# Reading a Nanobody Interface, One Replacement at a Time

The target is a bacterial transcription elongation factor GreA/GreB C-terminal domain-containing protein, and the binder is a nanobody. Residues are numbered sequentially along each chain.

Target sequence: MSPESKEKYLKELDLEIIRSEESLASSEEARNRSDSPMTSRYDTMREIYAQESNVKRDLLDAAKAFKIFIKDTTPNSEISEGAEFDAELWDADEKIKGAIFAPFSIKLPGVQVITSKSPLGEAVKGLSAGRVFTYRVGEKTMAGIINDVK

Starting nanobody, the first reference: QVQLVESGGGLVQAGDSLRLACAASGIIDRIIFMGWFRQAPGKEREYIARIDRNGINTYYADSVKGRYTISRDNAKNTAYLQMNSLKPEDTANYYCAAIVALDPKNPKNVRAYWGQGTQVTVSS

Structures and effects alike are computed, not measured: each effect comes from comparing how a structure prediction model scores the interfaces.

## Tyr59Ile

Tyr59 sits in the nanobody's CDR2, where its side chain packs against the target's Asp91. The replacement swaps an aromatic ring with a hydroxyl for a smaller, purely nonpolar side chain. Rate Tyr59Ile: does it help, hurt, or leave predicted binding unchanged?

Neutral, by prediction, so the reference stays as it was. Ile59 still packs against Asp91. Nearby, the binder's Asp62 now lies close to the target's Asp93, two negative charges that should not welcome each other. The ring of Tyr59 is probably not essential, since an aliphatic side chain keeps the same neighbor.

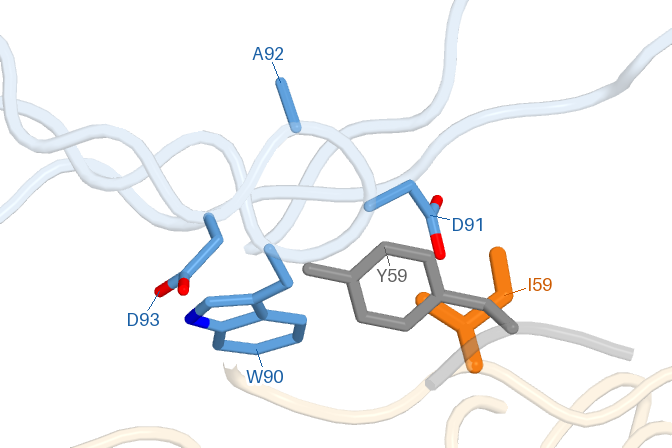
Close-up of Tyr59Ile, with the old side chain in gray, the new one in orange and the target's Trp90, Asp91, Ala92 and Asp93 in blue. In every panel, a dashed line is a polar contact in that particular model; the text counts only contacts that most of the models share.

## Ile32His/Val110Tyr

Here two binder loops change together. Ile32, in CDR1, only grazes the target's Thr134. Val110, in CDR3, packs against the target's Val132 and Thr134. The mutant puts a polar ring at 32 and a large aromatic one at 110. Claim: this mutant and the reference are predicted to bind the target about equally. True or false?

False; the mutant is predicted to bind far worse, and the reference is kept. The model does not settle on a reliable placement for either new side chain, so there are no new contacts to read. A bulky, hydroxyl-bearing ring may suit the space beside Val132 poorly, but the pair was tested together and the blame cannot be divided.

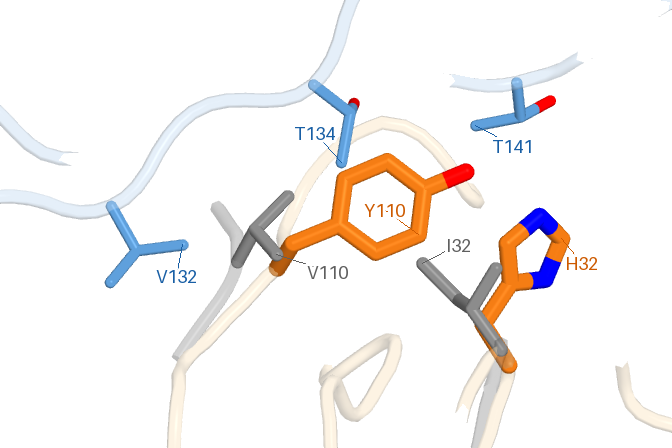
Close-up of Val110Tyr and Ile32His, laid onto the earlier design's pose, with the target's Val132, Thr134 and Thr141.

## Ile99Ser

Ile99, in CDR3, packs against two nonpolar target residues, Trp90 and Val132. Serine is smaller and polar. Would Ile99Ser tighten or loosen the predicted grip on the target?

Loosen it, and by a large margin in the prediction. The reference does not change. Ser99 has no dependable modelled position. Because this replacement was made alone, the loss belongs to it, and the likely reason is simple: serine offers little nonpolar surface to partners that are themselves nonpolar.

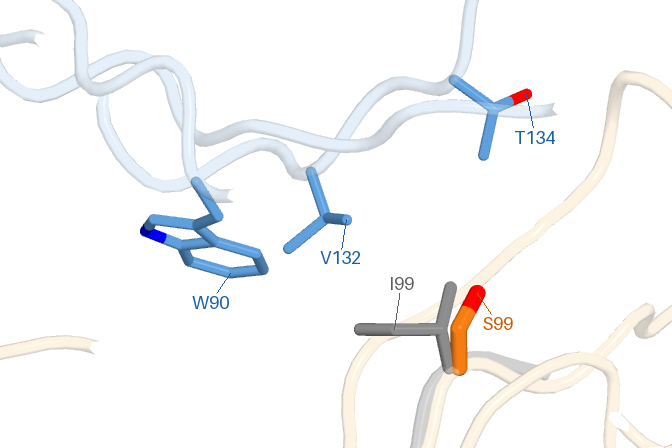
Close-up of Ile99Ser, laid onto the earlier design's pose, with the target's Trp90, Val132 and Thr134.

## Arg50Ala

Arg50, in CDR2, forms a salt bridge with the target's Asp91. Alanine removes the charge and most of the side chain. Rate Arg50Ala: help, hurt, or neutral?

It hurts: predicted binding is plainly worse, and Arg50 stays in the reference. The mutant's interface is not placed with confidence, so no replacement contact can be described. The inference is that Asp91 loses a positively charged partner, and alanine has nothing to offer in its place.

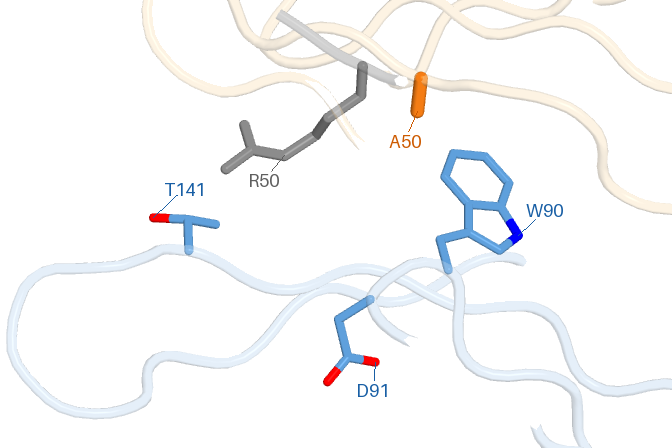
Close-up of Arg50Ala, with the target's Trp90, Asp91 and Thr141.

## Lys108Arg/Val110Gly

Both positions are in CDR3. The side chain of Lys108 hydrogen-bonds to the backbone of the target's Glu122 and Lys125 and packs against Ala123, while its own backbone hydrogen-bonds to Arg131. Val110 still packs against Val132 and Thr134. Arginine keeps the positive charge at 108; glycine leaves no side chain at 110. Claim: mutant and reference are predicted to bind about equally. True or false?

False; the mutant is predicted to bind far worse, so neither replacement is carried forward. Neither residue has a trustworthy modelled position. Losing the nonpolar side chain at 110 probably matters, though the switch from lysine to arginine may also contribute, and this pair cannot separate them.

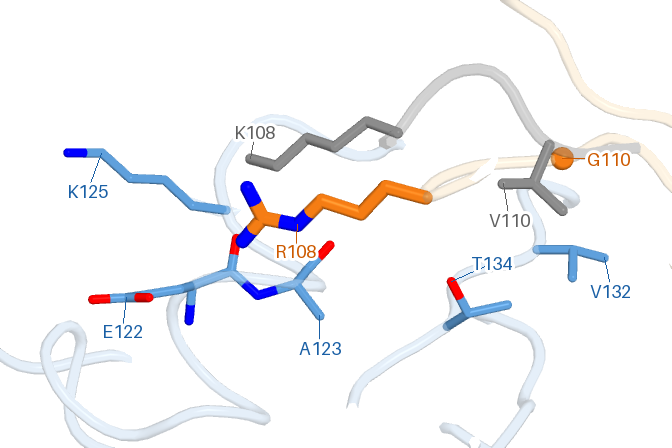
Close-up of Lys108Arg and Val110Gly, with the target's Glu122, Ala123, Lys125, Val132 and Thr134.

## Phe33Ile/Val110Met

Phe33, in CDR1, packs against the target's Ala143. Val110 sits against Val132 and Thr134, as before. This mutant stays nonpolar at both positions, trading a ring for a branched chain at 33 and a compact side chain for a longer, flexible one at 110. Would it tighten or loosen the predicted grip?

Loosen it, again by a large margin, and the reference stands. No reliable contacts can be read for Ile33 or Met110. Both newcomers are nonpolar, so polarity does not explain the drop. Loss of the aromatic ring or a change of shape at 110 could be involved, but the contacts do not say which.

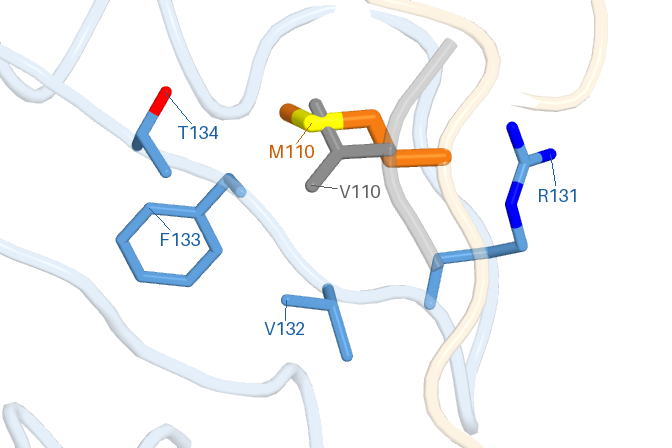
Close-up of Val110Met, with the target's Arg131, Val132, Phe133 and Thr134.

## Ala112Trp

Ala112, near the end of CDR3, is a small residue packed against the target's Val132. The replacement is the largest side chain available. Rate Ala112Trp: help, hurt, or neutral?

It hurts, with predicted binding far worse, and Ala112 is retained. Trp112 gets no dependable placement. As this is a single replacement, the effect is its own. Tryptophan is nonpolar enough to suit a valine, so size is the likelier problem: there is probably too little room for it.

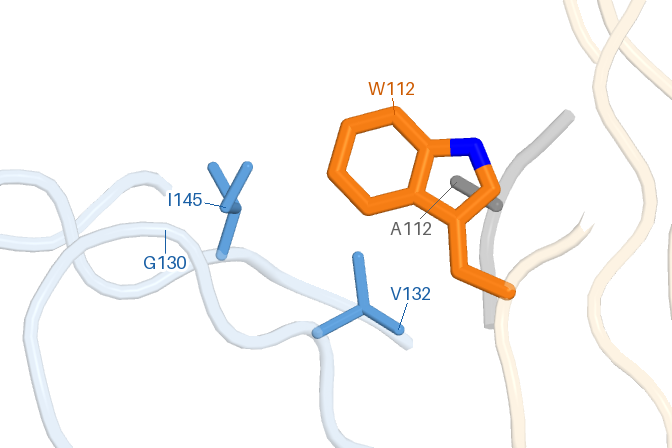
Close-up of Ala112Trp, with the target's Gly130, Val132 and Ile145.

## Tyr59Met/Pro107His

Tyr59 returns, still packed against Asp91, this time alongside Pro107, a CDR3 residue that only grazes the target's Thr134. Claim: the Tyr59Met/Pro107His mutant and the reference are predicted to bind about equally. True or false?

True, about equally, so the reference is unchanged. Met59 packs against Asp91 and also reaches Lys140, and the backbone of His107 now hydrogen-bonds to Thr134. Against that, the binder's Tyr47 loses its hydrogen bond to Asp91, and Asp62 again comes near the like-charged Asp93. These gains and losses may roughly cancel.

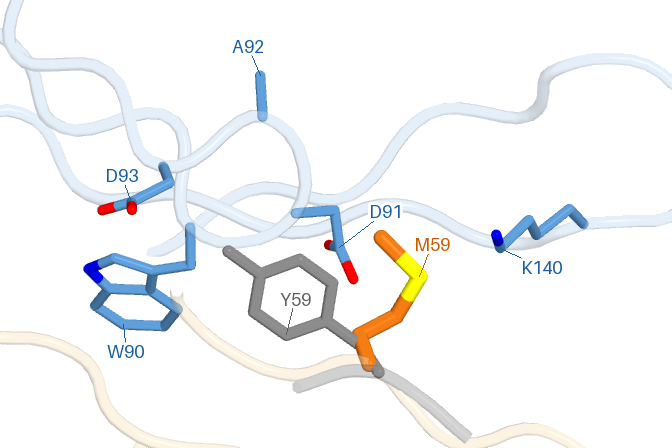
Close-up of Tyr59Met, with the target's Trp90, Asp91, Ala92, Asp93 and Lys140.

## Tyr59Val/Arg111Phe

Tyr59 packs against Asp91, while Arg111, in CDR3, has no lasting contact with the target. The mutant places a small aliphatic side chain at 59 and exchanges a positive charge for an aromatic ring at 111. Would it tighten or loosen the predicted grip?

Tighten it: predicted binding is better, and this mutant becomes the new reference. Val59 keeps its packing against Asp91, and Phe111 lightly touches the target's Arg131 and Val132. The backbone of Asp62 hydrogen-bonds to Asp93, despite the like charges there. There are losses too: Tyr47 no longer hydrogen-bonds to Asp91, and Ile99 no longer packs against Val132. Removing a positive charge from the neighborhood of Arg131 may help, but the two replacements share the credit.

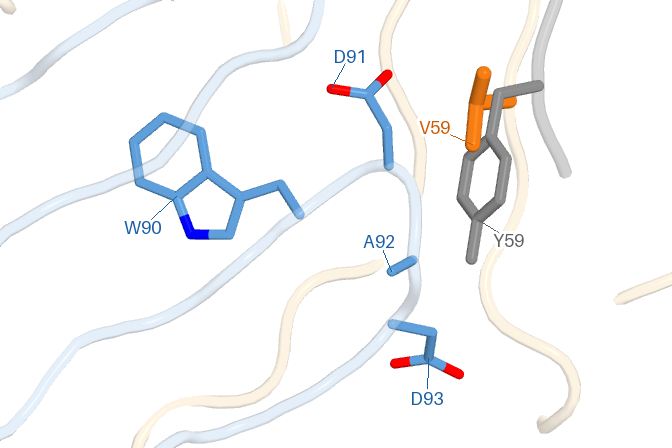
Close-up of Tyr59Val, with the target's Trp90, Asp91, Ala92 and Asp93.

## Val110Leu

The reference now carries Val59 and Phe111. Val110 packs against Val132 and Thr134, and the replacement is a slightly larger side chain of the same nonpolar kind. Rate Val110Leu: help, hurt, or neutral?

It helps. Predicted binding improves, and Leu110 joins the reference. It packs against Val132, and the two residues also hydrogen-bond backbone to backbone. Around it, Ile99 regains Val132, Phe111 packs against Arg131, and Phe33 shifts from Thr141 and Ala143 to Trp90. One salt bridge, between the binder's Glu44 and the target's Lys95, drops out. Leucine's extra nonpolar bulk probably suits Val132, and here the replacement stands alone.

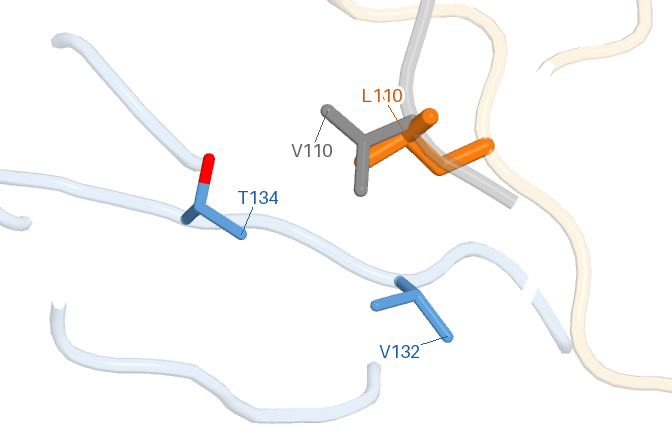
Close-up of Val110Leu, with the target's Val132 and Thr134.

## Val59Leu/Phe111Tyr

In the current reference, Val59 only grazes Asp91, and Phe111 packs against Arg131. The mutant enlarges the first side chain and adds a hydroxyl to the second. Claim: mutant and reference are predicted to bind about equally. True or false?

False; the mutant is predicted to bind worse, and the reference remains. Yet the contacts look much the same. Leu59 still grazes Asp91, Tyr111 still packs against Arg131, and there are even gains, Phe33 against Ala143 and Ile99 against Trp90. The contacts do not explain the loss, nor do they show which replacement causes it.

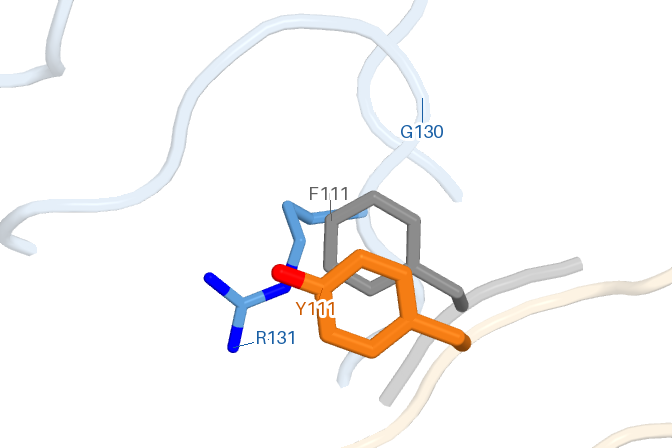
Close-up of Phe111Tyr, with the target's Gly130 and Arg131.

## Ile99Leu/Phe111Tyr

Ile99 now packs against Val132, and Phe111 against Arg131. Leucine has the same atoms as isoleucine in a different branching pattern, and tyrosine again adds a hydroxyl. Would this mutant tighten or loosen the predicted grip?

Loosen it, and severely, by prediction; the reference keeps both old residues. Neither new side chain can be placed with confidence. Leucine is as nonpolar as isoleucine, so if position 99 is responsible, shape is the more likely issue. The pairing with Tyr111 leaves that open.

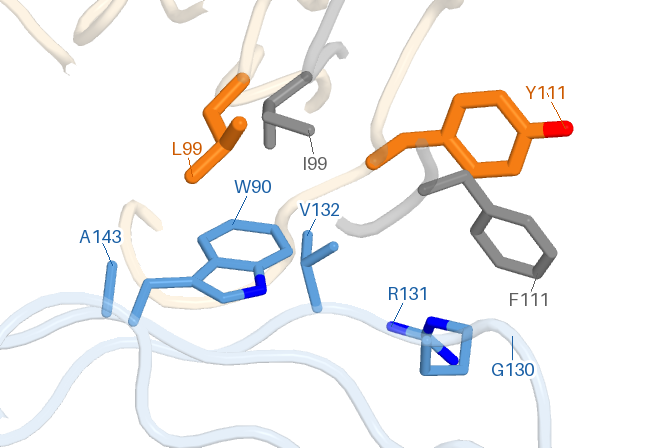
Close-up of Phe111Tyr and Ile99Leu, with the target's Trp90, Gly130, Arg131, Val132 and Ala143.

## Phe33Met/Lys108Glu

Phe33 packs against Trp90. The side chain of Lys108 hydrogen-bonds to the backbone of Glu122 and packs against Ala123. The mutant gives up a ring at 33 and reverses the charge at 108. Rate Phe33Met/Lys108Glu: help, hurt, or neutral?

Neutral, in the prediction, and the reference does not move. That may surprise, because Met33 has no steady contact with the target and Glu108 abandons Glu122 and Ala123 to graze Arg131 and Val132. One possible compensation is that a negative side chain now sits near the positive Arg131.

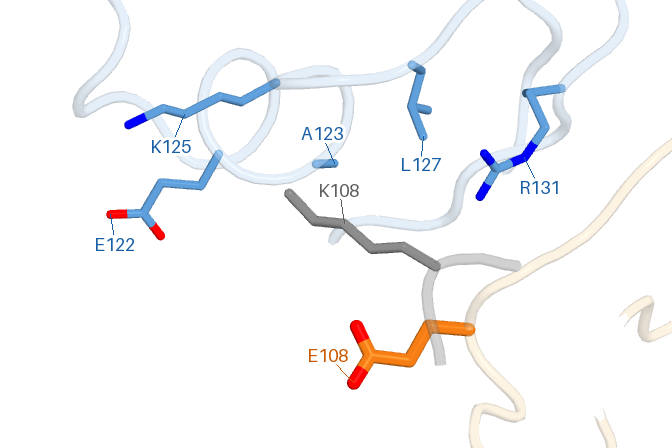
Close-up of Lys108Glu, with the target's Glu122, Ala123, Lys125, Leu127 and Arg131.

## Phe33Leu/Phe111Tyr

The old residues are Phe33, against Trp90, and Phe111, against Arg131. Both replacements have appeared at or near these roles before: an aliphatic side chain at 33, a tyrosine at 111. Claim: mutant and reference are predicted to bind about equally. True or false?

False; the mutant is predicted to bind far worse, and the reference holds. Leu33 loses its steady contact with the target, while Tyr111 still packs against Arg131. It is tempting to blame the lost aromatic contact with Trp90, but Met33 lost it too, in a mutant that came out about even. The contacts alone do not settle the cause.

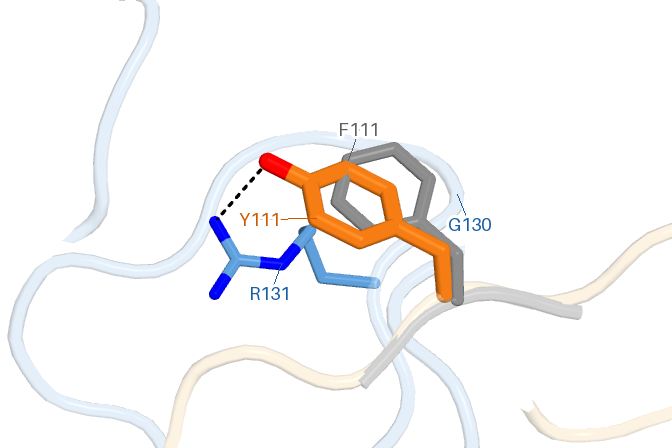
Close-up of Phe111Tyr, with the target's Gly130 and Arg131.

## Leu102Asp

Leu102 is in CDR3 but has no steady contact with the target. The replacement puts a negative charge where there was a nonpolar side chain. Would Leu102Asp tighten or loosen the predicted grip?

Loosen it, by a large margin in the prediction, so Leu102 stays. Asp102 has no reliable modelled position, and no lost contact explains the result, since there was none to lose. A charge in place of a nonpolar side chain may disturb the loop itself, an indirect effect.

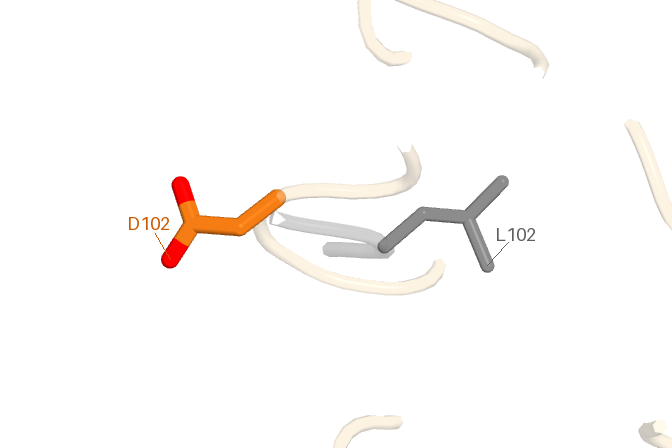
Close-up of Leu102Asp, laid onto the earlier design's pose; no target residue is close enough to be drawn.

## Ile32Val/Asn109Ser

Ile32, in CDR1, has no steady target contact in the reference, and Asn109, in CDR3, only grazes Arg131. Both replacements are modest: one nonpolar side chain trimmed slightly, one polar side chain exchanged for a smaller one. Rate Ile32Val/Asn109Ser: help, hurt, or neutral?

It helps: predicted binding is better, and the mutant becomes the reference. Val32 still has no steady contact, and Ser109 still only grazes Arg131. The visible gain is next door, where Lys108 now also packs against the target's Leu127. The smaller residue at 109 may let Lys108 settle better, but the two replacements were not separated.

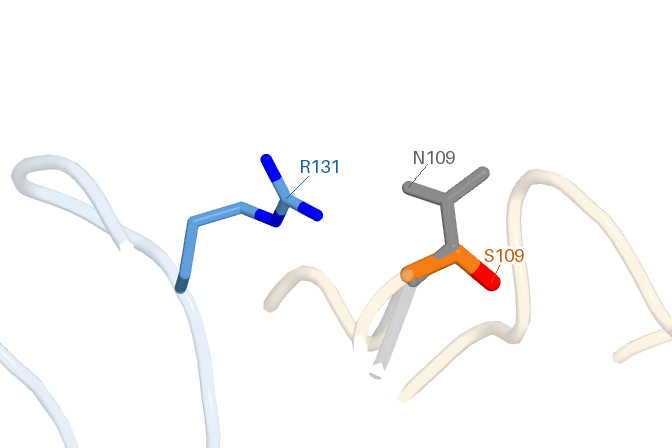
Close-up of Asn109Ser, with the target's Arg131.

## The best design

This mutant is the overall best, predicted to bind far better than the starting nanobody. It carries Ile32Val, Tyr59Val, Asn109Ser, Val110Leu and Arg111Phe.

Final nanobody: QVQLVESGGGLVQAGDSLRLACAASGIIDRIVFMGWFRQAPGKEREYIARIDRNGINTVYADSVKGRYTISRDNAKNTAYLQMNSLKPEDTANYYCAAIVALDPKNPKSLFAYWGQGTQVTVSS

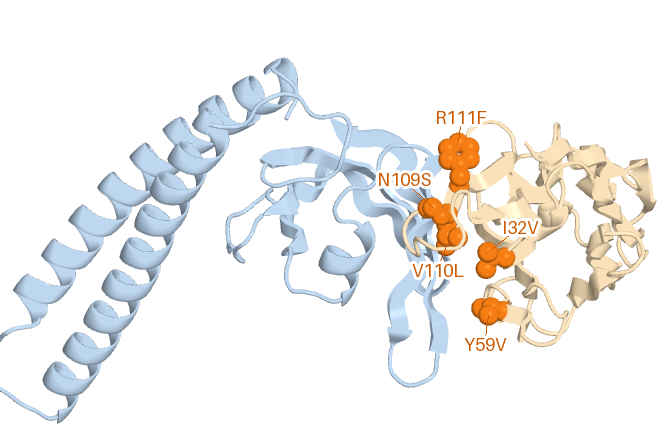
The whole final complex, with the target in pale blue, the binder in pale orange and the side chains that differ from the start as orange spheres.

## What this target wants from a binder

The predictions favor a nonpolar center in CDR3 facing the target's Val132. Ile99 belongs there: serine alone is heavily penalized, and leucine fails in company with Tyr111. At 110, leucine is the clear preference, while tyrosine, glycine and methionine all appear in poor mutants, each with a partner that may share the blame. Position 112 should stay small, since tryptophan is strongly disfavored.

Around that center, charge matters. Arg50 should keep its positive charge for Asp91. In the final model, the framework's Glu44 pairs with Lys97 and Arg45 with Glu88, while Phe37 and Tyr47 pack against Trp90. None of these four was varied, so keeping them is prudent rather than proven.

Lys108 makes the most varied contacts, reaching Glu122, Ala123, Lys125 and Leu127, yet glutamate was tolerated beside Met33, so lysine looks useful but not strictly required. Phe111 packs against Gly130 and Arg131; tyrosine there appears only in losing pairs, which is a caution, not a verdict. Position 33 is similarly unresolved.

Position 59 is forgiving: isoleucine matched tyrosine, and valine sits in the best design. Finally, avoid treating residues without contacts as free to change. Leu102 touches nothing on the target, yet a charge there is predicted to be very costly.